Target: 2-oxoacid:ferredoxin oxidoreductase subunit gamma, from Bacteria.

Target sequence: MQNEILMAGFGGQGVMTIGKFLAEGALENGLEVAWIPSYGPEMRGGTAYCTVVVADRPIGSPVVNIPTNILVMNRPSMSKFDSVVKPGGALIINSSLIPETSERTDIMQVFVPCNDLSIQHTGTSRSANIAGLGGSVGATNMVPVELVVGFLTKKFKKNQTVLETNLAIFNAAYQIGAEARAAWLAKKGVQ

Starting minibinder sequence: MRYRNVKVLDARIFDRGNYYTLEIELLYEDVEDGKTYEEVIPVMLGKQTVKKALEIIEYFASQ

This is the structural model for those sequences.
Amino acid sequence: MQNEILMAGFGGQGVMTIGKFLAEGALENGLEVAWIPSYGPEMRGGTAYCTVVVADRPIGSPVVNIPTNILVMNRPSMSKFDSVVKPGGALIINSSLIPETSERTDIMQVFVPCNDLSIQHTGTSRSANIAGLGGSVGATNMVPVELVVGFLTKKFKKNQTVLETNLAIFNAAYQIGAEARAAWLAKKGVQ
Amino acid sequence: MRYRNVKVLDARIFDRGNYYTLEIELLYEDVEDGKTYEEVIPVMLGKQTVKKALEIIEYFASQ
Repeated sequence: MQNEILMAGFGGQGVMTIGKFLAEGALENGLEVAWIPSYGPEMRGGTAYCTVVVADRPIGSPVVNIPTNILVMNRPSMSKFDSVVKPGGALIINSSLIPETSERTDIMQVFVPCNDLSIQHTGTSRSANIAGLGGSVGATNMVPVELVVGFLTKKFKKNQTVLETNLAIFNAAYQIGAEARAAWLAKKGVQ
Repeated sequence: MRYRNVKVLDARIFDRGNYYTLEIELLYEDVEDGKTYEEVIPVMLGKQTVKKALEIIEYFASQ
């Protein structure tokens, strides 16, 4: 089966980086991936995004126009992408910077306070992207969480403090996403 | 549209072990400042996904 996520934010929010992390986590178990970044001045301090496709078979169409899932890290990305989510899909919203909700009633909306979680564990918002990644994995289950954690462990192994704080941020956000997913699935089962 | 006169100058593929990187060399104009930019865009692709396309190339090469 194929799963897709578009991750969007400011160029300095590291959405390209966490898209690569998701793809590399998937590759740890031989899942097929496609990672395609945006280009241009948006990358130079403007709005940036990437798409990640993960599948258990070769990907027939790596370019995705209507992604199943979208992570938005800031208000401009929310404005640009909330209407693009596939019906029945997920919109993961950085509630630290985005006080609004989507008017969509046909999608799962997941609210992750990414900047607040980063500040809580590091004193800065620099790791808000790690919270965005954790919330996305929890909300979508598109890559087994142990693969992403395994990759992060390898990535940050040289600095134990950075590893421990990034994992704490990731896991807190993951739990928020997973709880939202469980609640959403329970509602669909009753309805 | 934010960009116009978009042109692919070159595309190269690199083996990274467990995936390929496709590097696309773009030339484009940004309508907001009127300037032309050149940028190399890295795309990550799983090996089985690329392998299907390569099978077609090998088919024609074996004729």

All structures and binding outcomes here are computational predictions, and none comes from an experiment.

## Trial 1: position 2

Bottom line on p.Arg2Gly: poorer predicted binding than the starting design, which remains the baseline. Neither arginine nor glycine keeps a consistent target contact from this binder loop, so the contacts do not explain the decline. Glycine may make the N-terminal segment too flexible.

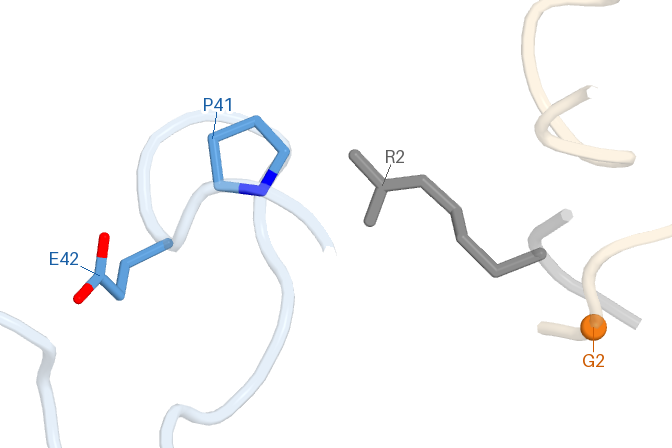
The p.Arg2Gly site, with the old side chain in gray, the new residue in orange, and target Pro41 and Glu42 in blue. Only one of the repeated predictions is pictured each time, with dashes for its possible hydrogen bonds; a bond that most other predictions lack is treated as absent in the text.

## Trial 2: position 46

The p.Gly46Val variant is compared with the baseline, and its predicted binding is worse. This binder loop residue keeps its backbone hydrogen bond with target Val33, and valine adds contact with target Leu27, Glu32 and Val33. Binder Lys52 and Glu55 also gain contacts, but binder Thr49 loses hydrogen bonds to target Glu32 and Ile59. The branched side chain may nudge the adjoining helix out of position.

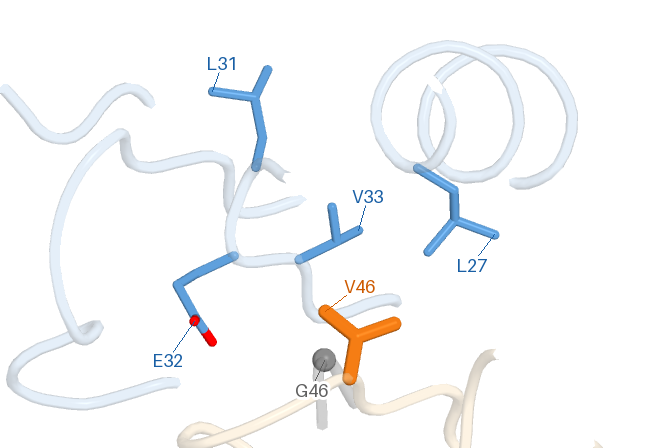
The p.Gly46Val substitution with target Leu27, Leu31, Glu32 and Val33.

## Trial 3: position 37

The model says p.Tyr37Glu leaves binding about the same, and the baseline is kept. Tyr37, in the binder's third strand, rests against target Arg44, whereas glutamate only grazes it. Binder Tyr28 also loses its hydrogen bond to that arginine. Placing an opposite charge nearby brings no evident benefit.

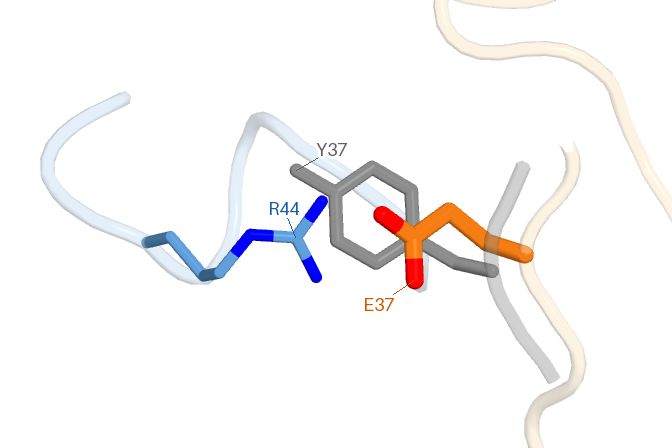
The p.Tyr37Glu substitution beside target Arg44.

## Trial 4: position 26

When p.Leu26Phe is introduced into the baseline, predicted binding declines. Both side chains lie against target Tyr39 from the binder's second strand, so the contacts offer no explanation. Leucine may fit the available space better than a larger, rigid ring.

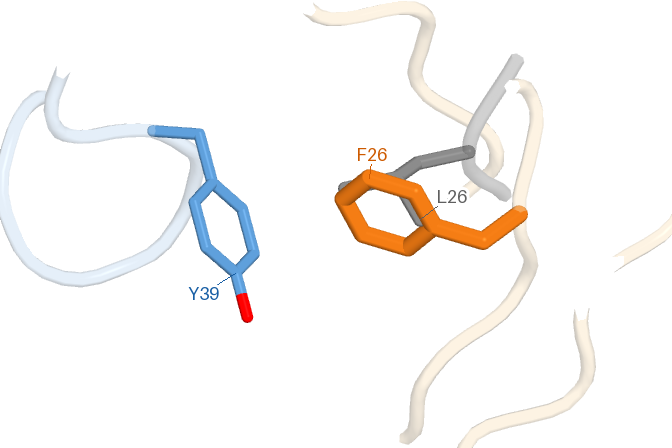
The p.Leu26Phe substitution beside target Tyr39.

## Trial 5: position 28

The check on p.Tyr28Leu flags predicted affinity as down. In the binder's second strand, Tyr28 both touches target Tyr39 and hydrogen-bonds to target Arg44. Leucine preserves the first contact but has no polar group for the second, which probably contributes to the decline.

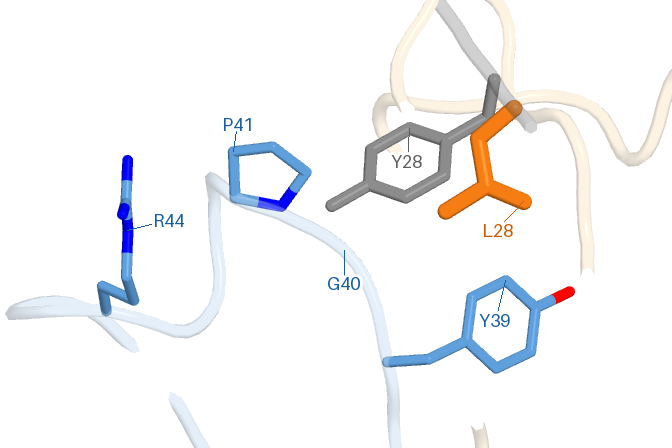
The p.Tyr28Leu substitution with target Tyr39, Gly40, Pro41 and Arg44.

## Trial 6: positions 46 and 49

If we introduce p.Gly46Val + p.Thr49Phe, the prediction is much looser binding. Thr49, in the binder helix, hydrogen-bonds to target Glu32 and the backbone of target Ile59. Phenylalanine gives up those bonds and only leans against target Ile59 and Pro62. Binder Val46 retains the backbone bond to target Val33, but binder Pro42 and Leu45 lose their contacts. Since valine alone is less damaging, the loss of threonine's polar anchoring likely adds to the penalty.

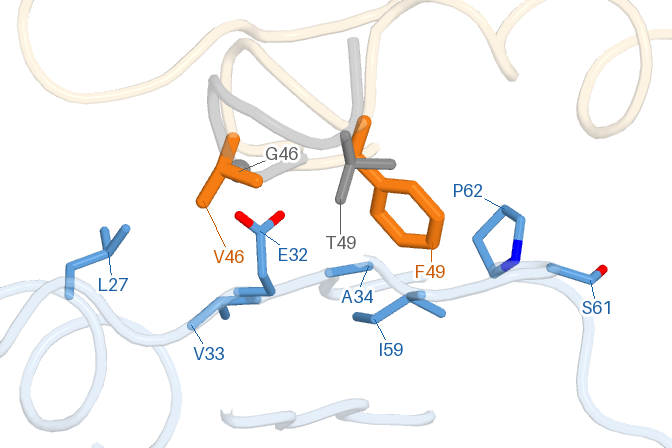
The p.Gly46Val + p.Thr49Phe pair with target residues including Glu32, Val33, Ile59 and Pro62.

## Trial 7: positions 39 and 45

Bottom line on p.Glu39Thr + p.Leu45Tyr: poorer computed binding. Both sit in the binder's third strand. Glu39 lies along target Tyr39 and hydrogen-bonds to the backbone of target Gly40, while the shorter threonine loses the bond and scarcely reaches the ring. Binder Tyr45 meets target Ala34 as leucine does, and other contacts come and go. Lost reach is a plausible cause, but the two substitutions are not separated here.

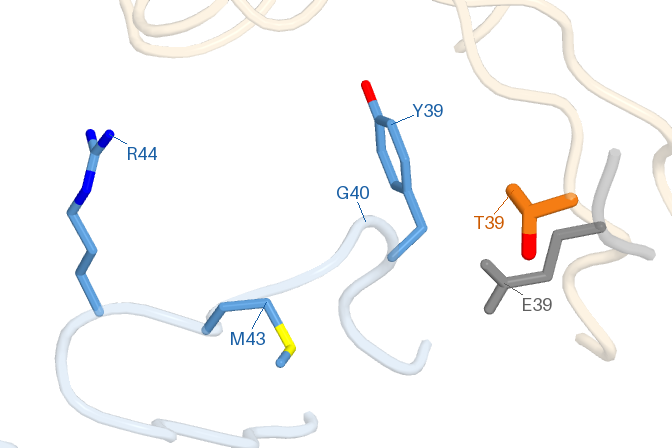
The p.Glu39Thr substitution with target Tyr39, Gly40, Met43 and Arg44.

## Trial 8: position 39

Set against the baseline, the p.Glu39Ser variant is predicted to bind less well. Serine keeps neither of the binder glutamate's contacts, with target Tyr39 or Gly40. This agrees with the threonine variant and suggests that a short polar side chain cannot span the gap from this strand to the target loop.

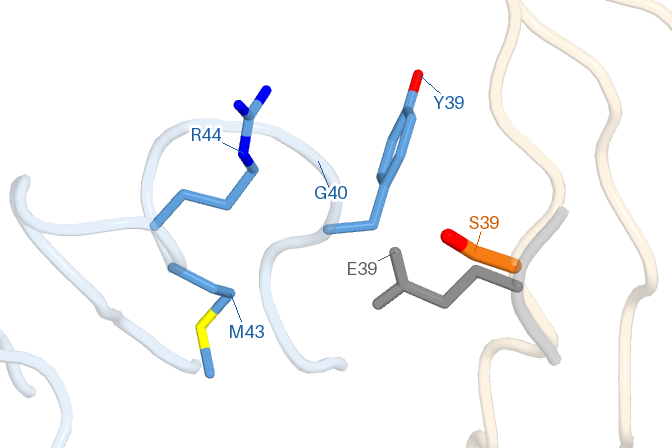
The p.Glu39Ser substitution with target Tyr39, Gly40, Met43 and Arg44.

## Trial 9: position 46

The model says p.Gly46Ser strengthens the interface, and this variant becomes the baseline. Serine keeps the binder loop's backbone bond to target Val33 and adds hydrogen bonds to that residue's backbone and to target Glu32. Binder Gln48 lets go of target Glu32. Given valine's result, the site appears to suit a small side chain whose hydroxyl can engage the nearby polar groups.

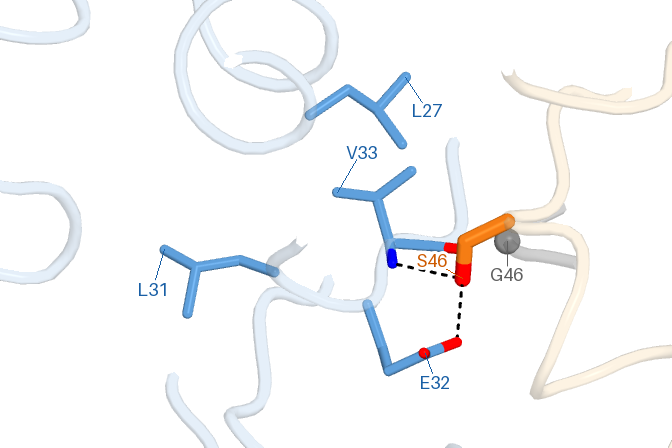
The p.Gly46Ser substitution with target Leu27, Leu31, Glu32 and Val33.

## Trial 10: positions 28 and 32

When p.Tyr28Glu + p.Glu32Asp enters the baseline, modelled binding declines. Binder Glu28 forms a salt bridge with target Arg44 in place of tyrosine's hydrogen bond, but loses contact with target Tyr39. In a binder loop, Asp32 gives up glutamate's faint contact with target Arg44. Neither substitution is isolated, though together with the leucine variant this suggests that position 28 benefits from both ring and hydroxyl.

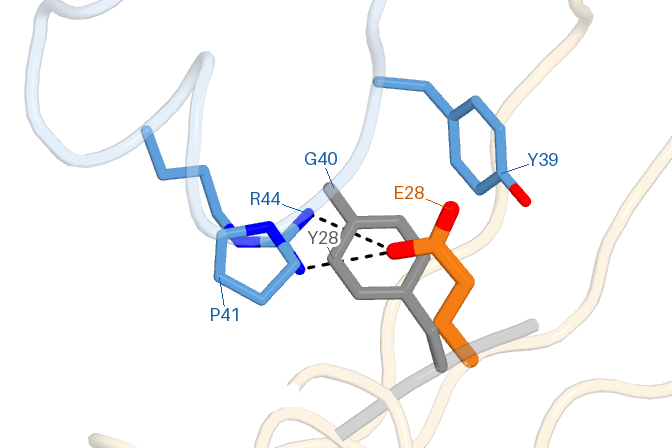
The p.Tyr28Glu substitution with target Tyr39, Gly40, Pro41 and Arg44.

## Trial 11: positions 26 and 30

For p.Leu26Arg + p.Asp30Glu, predicted affinity is flagged as sharply down. In the binder's second strand, Arg26 trades leucine's contact with target Tyr39 for a salt bridge to target Glu42, while Glu30 loses aspartate's salt bridge to target Arg44. Binder Tyr3 and Tyr28 also stop resting on target Tyr39. Breaking up the cluster around that ring probably matters, although neither substitution can be blamed alone.

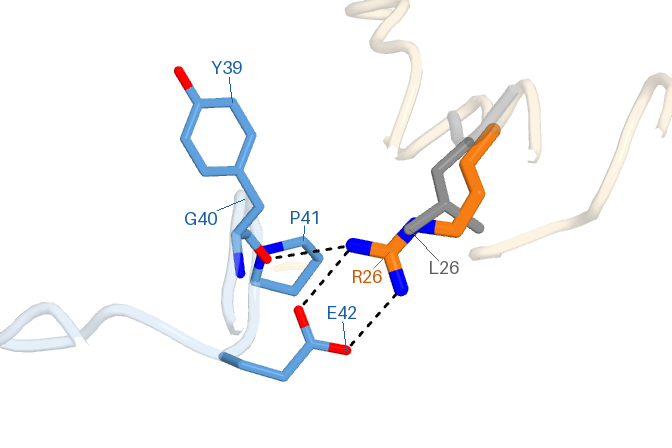
The p.Leu26Arg substitution with target Tyr39, Gly40, Pro41 and Glu42.

## Trial 12: positions 6 and 51

If we introduce p.Val6Thr + p.Lys51Arg, we see tighter predicted binding, and both substitutions join the baseline. Binder Val6 just brushes target Tyr39. Threonine has no lasting target contact, nor does either residue at helix position 51.

Elsewhere, binder Met44, Gln48 and Lys52 gain contacts with target Glu24, Glu32 and Gly60, respectively, while binder Pro42, Thr49 and Lys52 give up others. The benefit seems indirect and cannot be assigned to either substitution.

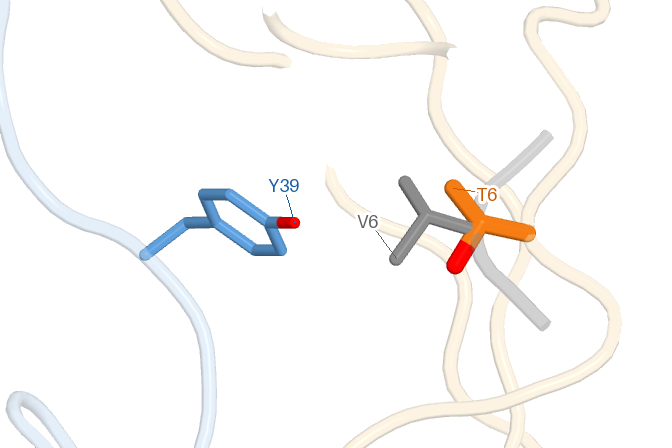
The p.Val6Thr substitution near target Tyr39.

## Trial 13: position 63

The model says p.Gln63Phe greatly weakens the interface. The binder's terminal glutamine lies against target Tyr39, whereas phenylalanine finds no stable partner. Along the binder helix, Lys52 leaves target Gly60 and Pro62 for Pro58. The helix may settle differently, though these changes do not clearly explain so large a decline.

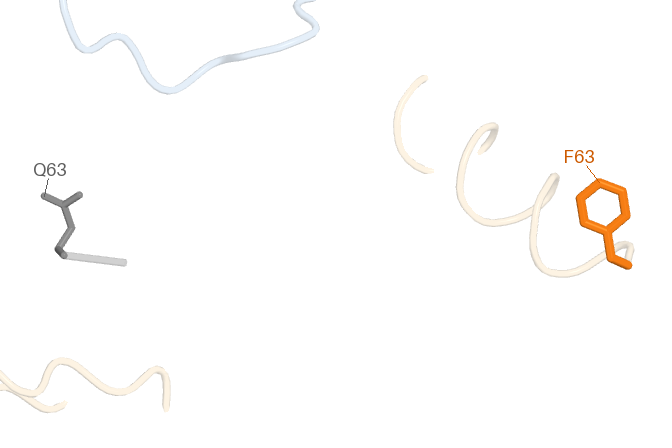
The p.Gln63Phe site, with the old binder overlaid on the new pose and no target residue close enough to draw.

## Trial 14: position 60

When p.Phe60Ile is introduced, predicted binding falls steeply below the baseline. From the binder helix, Phe60 reaches target Ile36 and Tyr39, and isoleucine holds neither. Binder Ile41 also parts from target Pro37, and binder Glu55 from target Ser61. Hydrophobicity alone appears insufficient without the ring's reach and broad face.

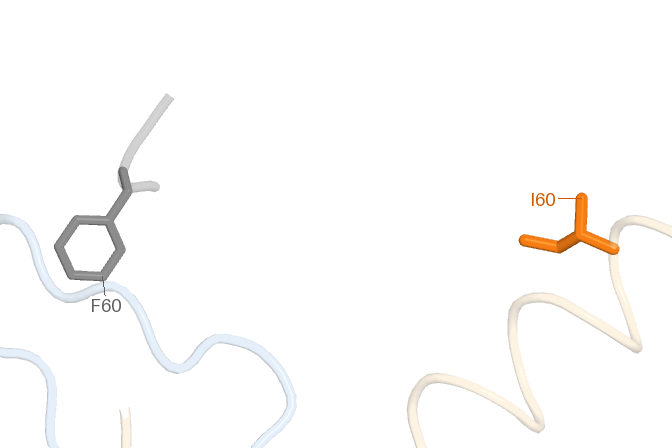
The p.Phe60Ile site, with the old binder superimposed on the new pose and no target residue within drawing range.

## Trial 15: position 37

Bottom line on p.Tyr37Asp: far poorer predicted binding. Aspartate replaces tyrosine's contact with target Arg44 by a salt bridge. However, binder Tyr28 and Asp30 lose their bonds to that arginine, and binder Tyr3 no longer rests on target Tyr39. Glutamate is tolerated here on an earlier baseline, so charge alone is an unlikely cause. The shorter acid may draw the arginine away from its other partners.

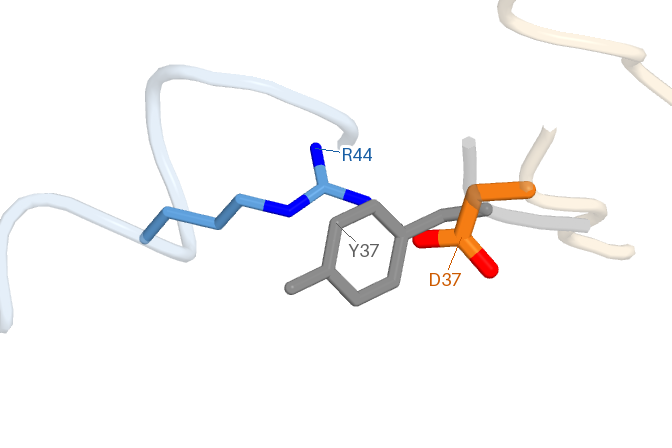
The p.Tyr37Asp substitution beside target Arg44.

## Trial 16: position 54

The p.Leu54Pro variant is compared with the baseline, and its predicted binding is better, so it is carried forward. Neither residue at this binder helix position maintains a target contact, and binder Met44 loses touch with target Glu24. The contacts do not explain the gain. Proline usually disrupts helices, so this result should not be generalized.

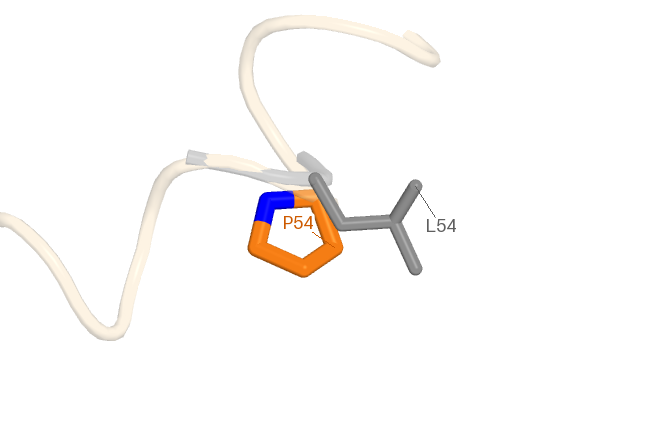
The p.Leu54Pro site, with no target residue near enough to show.

## Trial 17: position 55

The check on p.Glu55Asp flags predicted affinity as essentially flat, and the baseline keeps glutamate. Glu55 hydrogen-bonds from the binder helix to target Ser61, while the shorter aspartate makes no persistent contact. That bond seems to contribute little, perhaps because water can take its place.

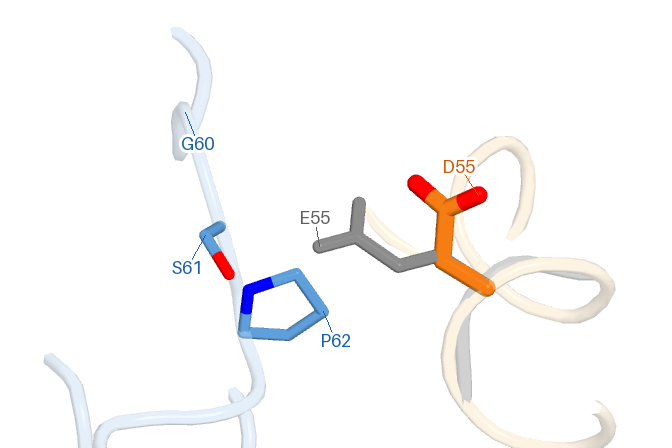
The p.Glu55Asp substitution with target Gly60, Ser61 and Pro62.

## Trial 18: position 63

If we introduce p.Gln63Trp, looser binding is expected, and the baseline stands. The binder's terminal glutamine now only skims target Tyr39. Tryptophan makes fuller contact, but binder Tyr3 ceases to lie against that residue, so one contact may come at another's expense. Neither aromatic residue tried at this terminus helps.

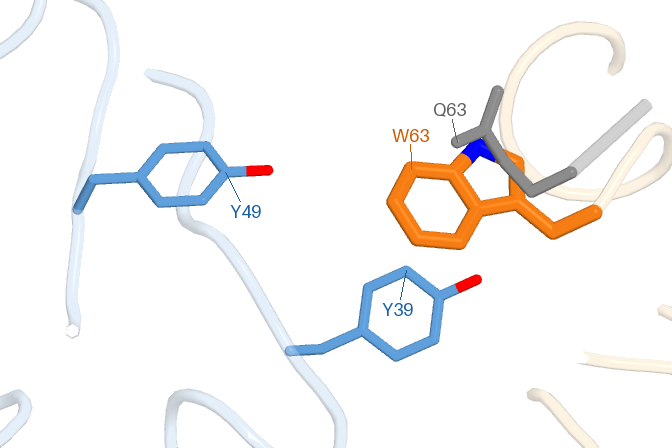
The p.Gln63Trp substitution with target Tyr39 and Tyr49.

## Final design

The best design overall carries p.Val6Thr + p.Gly46Ser + p.Lys51Arg + p.Leu54Pro. It is predicted to bind far better than the starting design, and its interface is modelled with confidence.

Final sequence: MRYRNTKVLDARIFDRGNYYTLEIELLYEDVEDGKTYEEVIPVMLSKQTVRKAPEIIEYFASQ

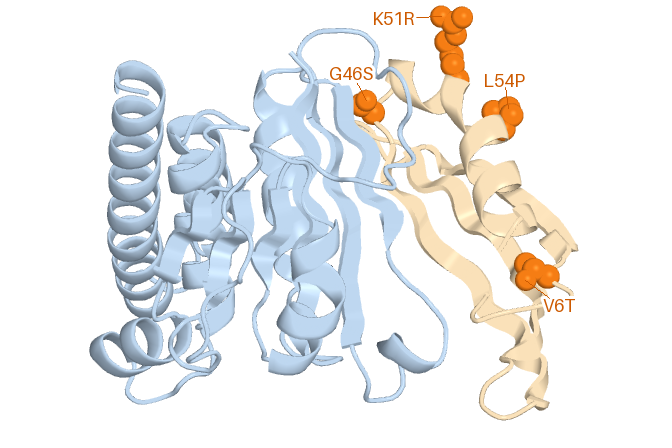
The whole final complex, with the target in pale blue, the binder in pale orange, and side chains that differ from the start as orange spheres.

## What the predictions favor

The predictions favor a nonpolar and aromatic cluster around target Tyr39, supplied by binder Tyr3, Leu26, Tyr28, Ile41 and Phe60. Among the residues tried, they prefer leucine at 26, tyrosine at 28 and phenylalanine at 60, which also reaches target Ile36. Next to this cluster, binder position 39 does best with glutamate, long enough in the final model to bond with both target Gly40 and Arg44.

Along the target's strand, binder Met44 and Ser46 make backbone hydrogen bonds with target Trp35 and Val33. Small hydroxyl-bearing side chains are favored near target Glu32: serine at binder position 46 and, on less direct evidence, threonine at 49. The Thr6 and Arg51 pair and Pro54 improve the binder's predicted affinity without lasting target contacts, so their value may be specific to this scaffold.

The predictions argue against glycine at binder position 2, aspartate at 37, short side chains at 39, valine at 46, isoleucine at 60, and aromatic bulk at 26, 63 and probably 49. They also favor preserving the existing contacts around target Tyr39 and Arg44 over adding a salt bridge that disrupts them.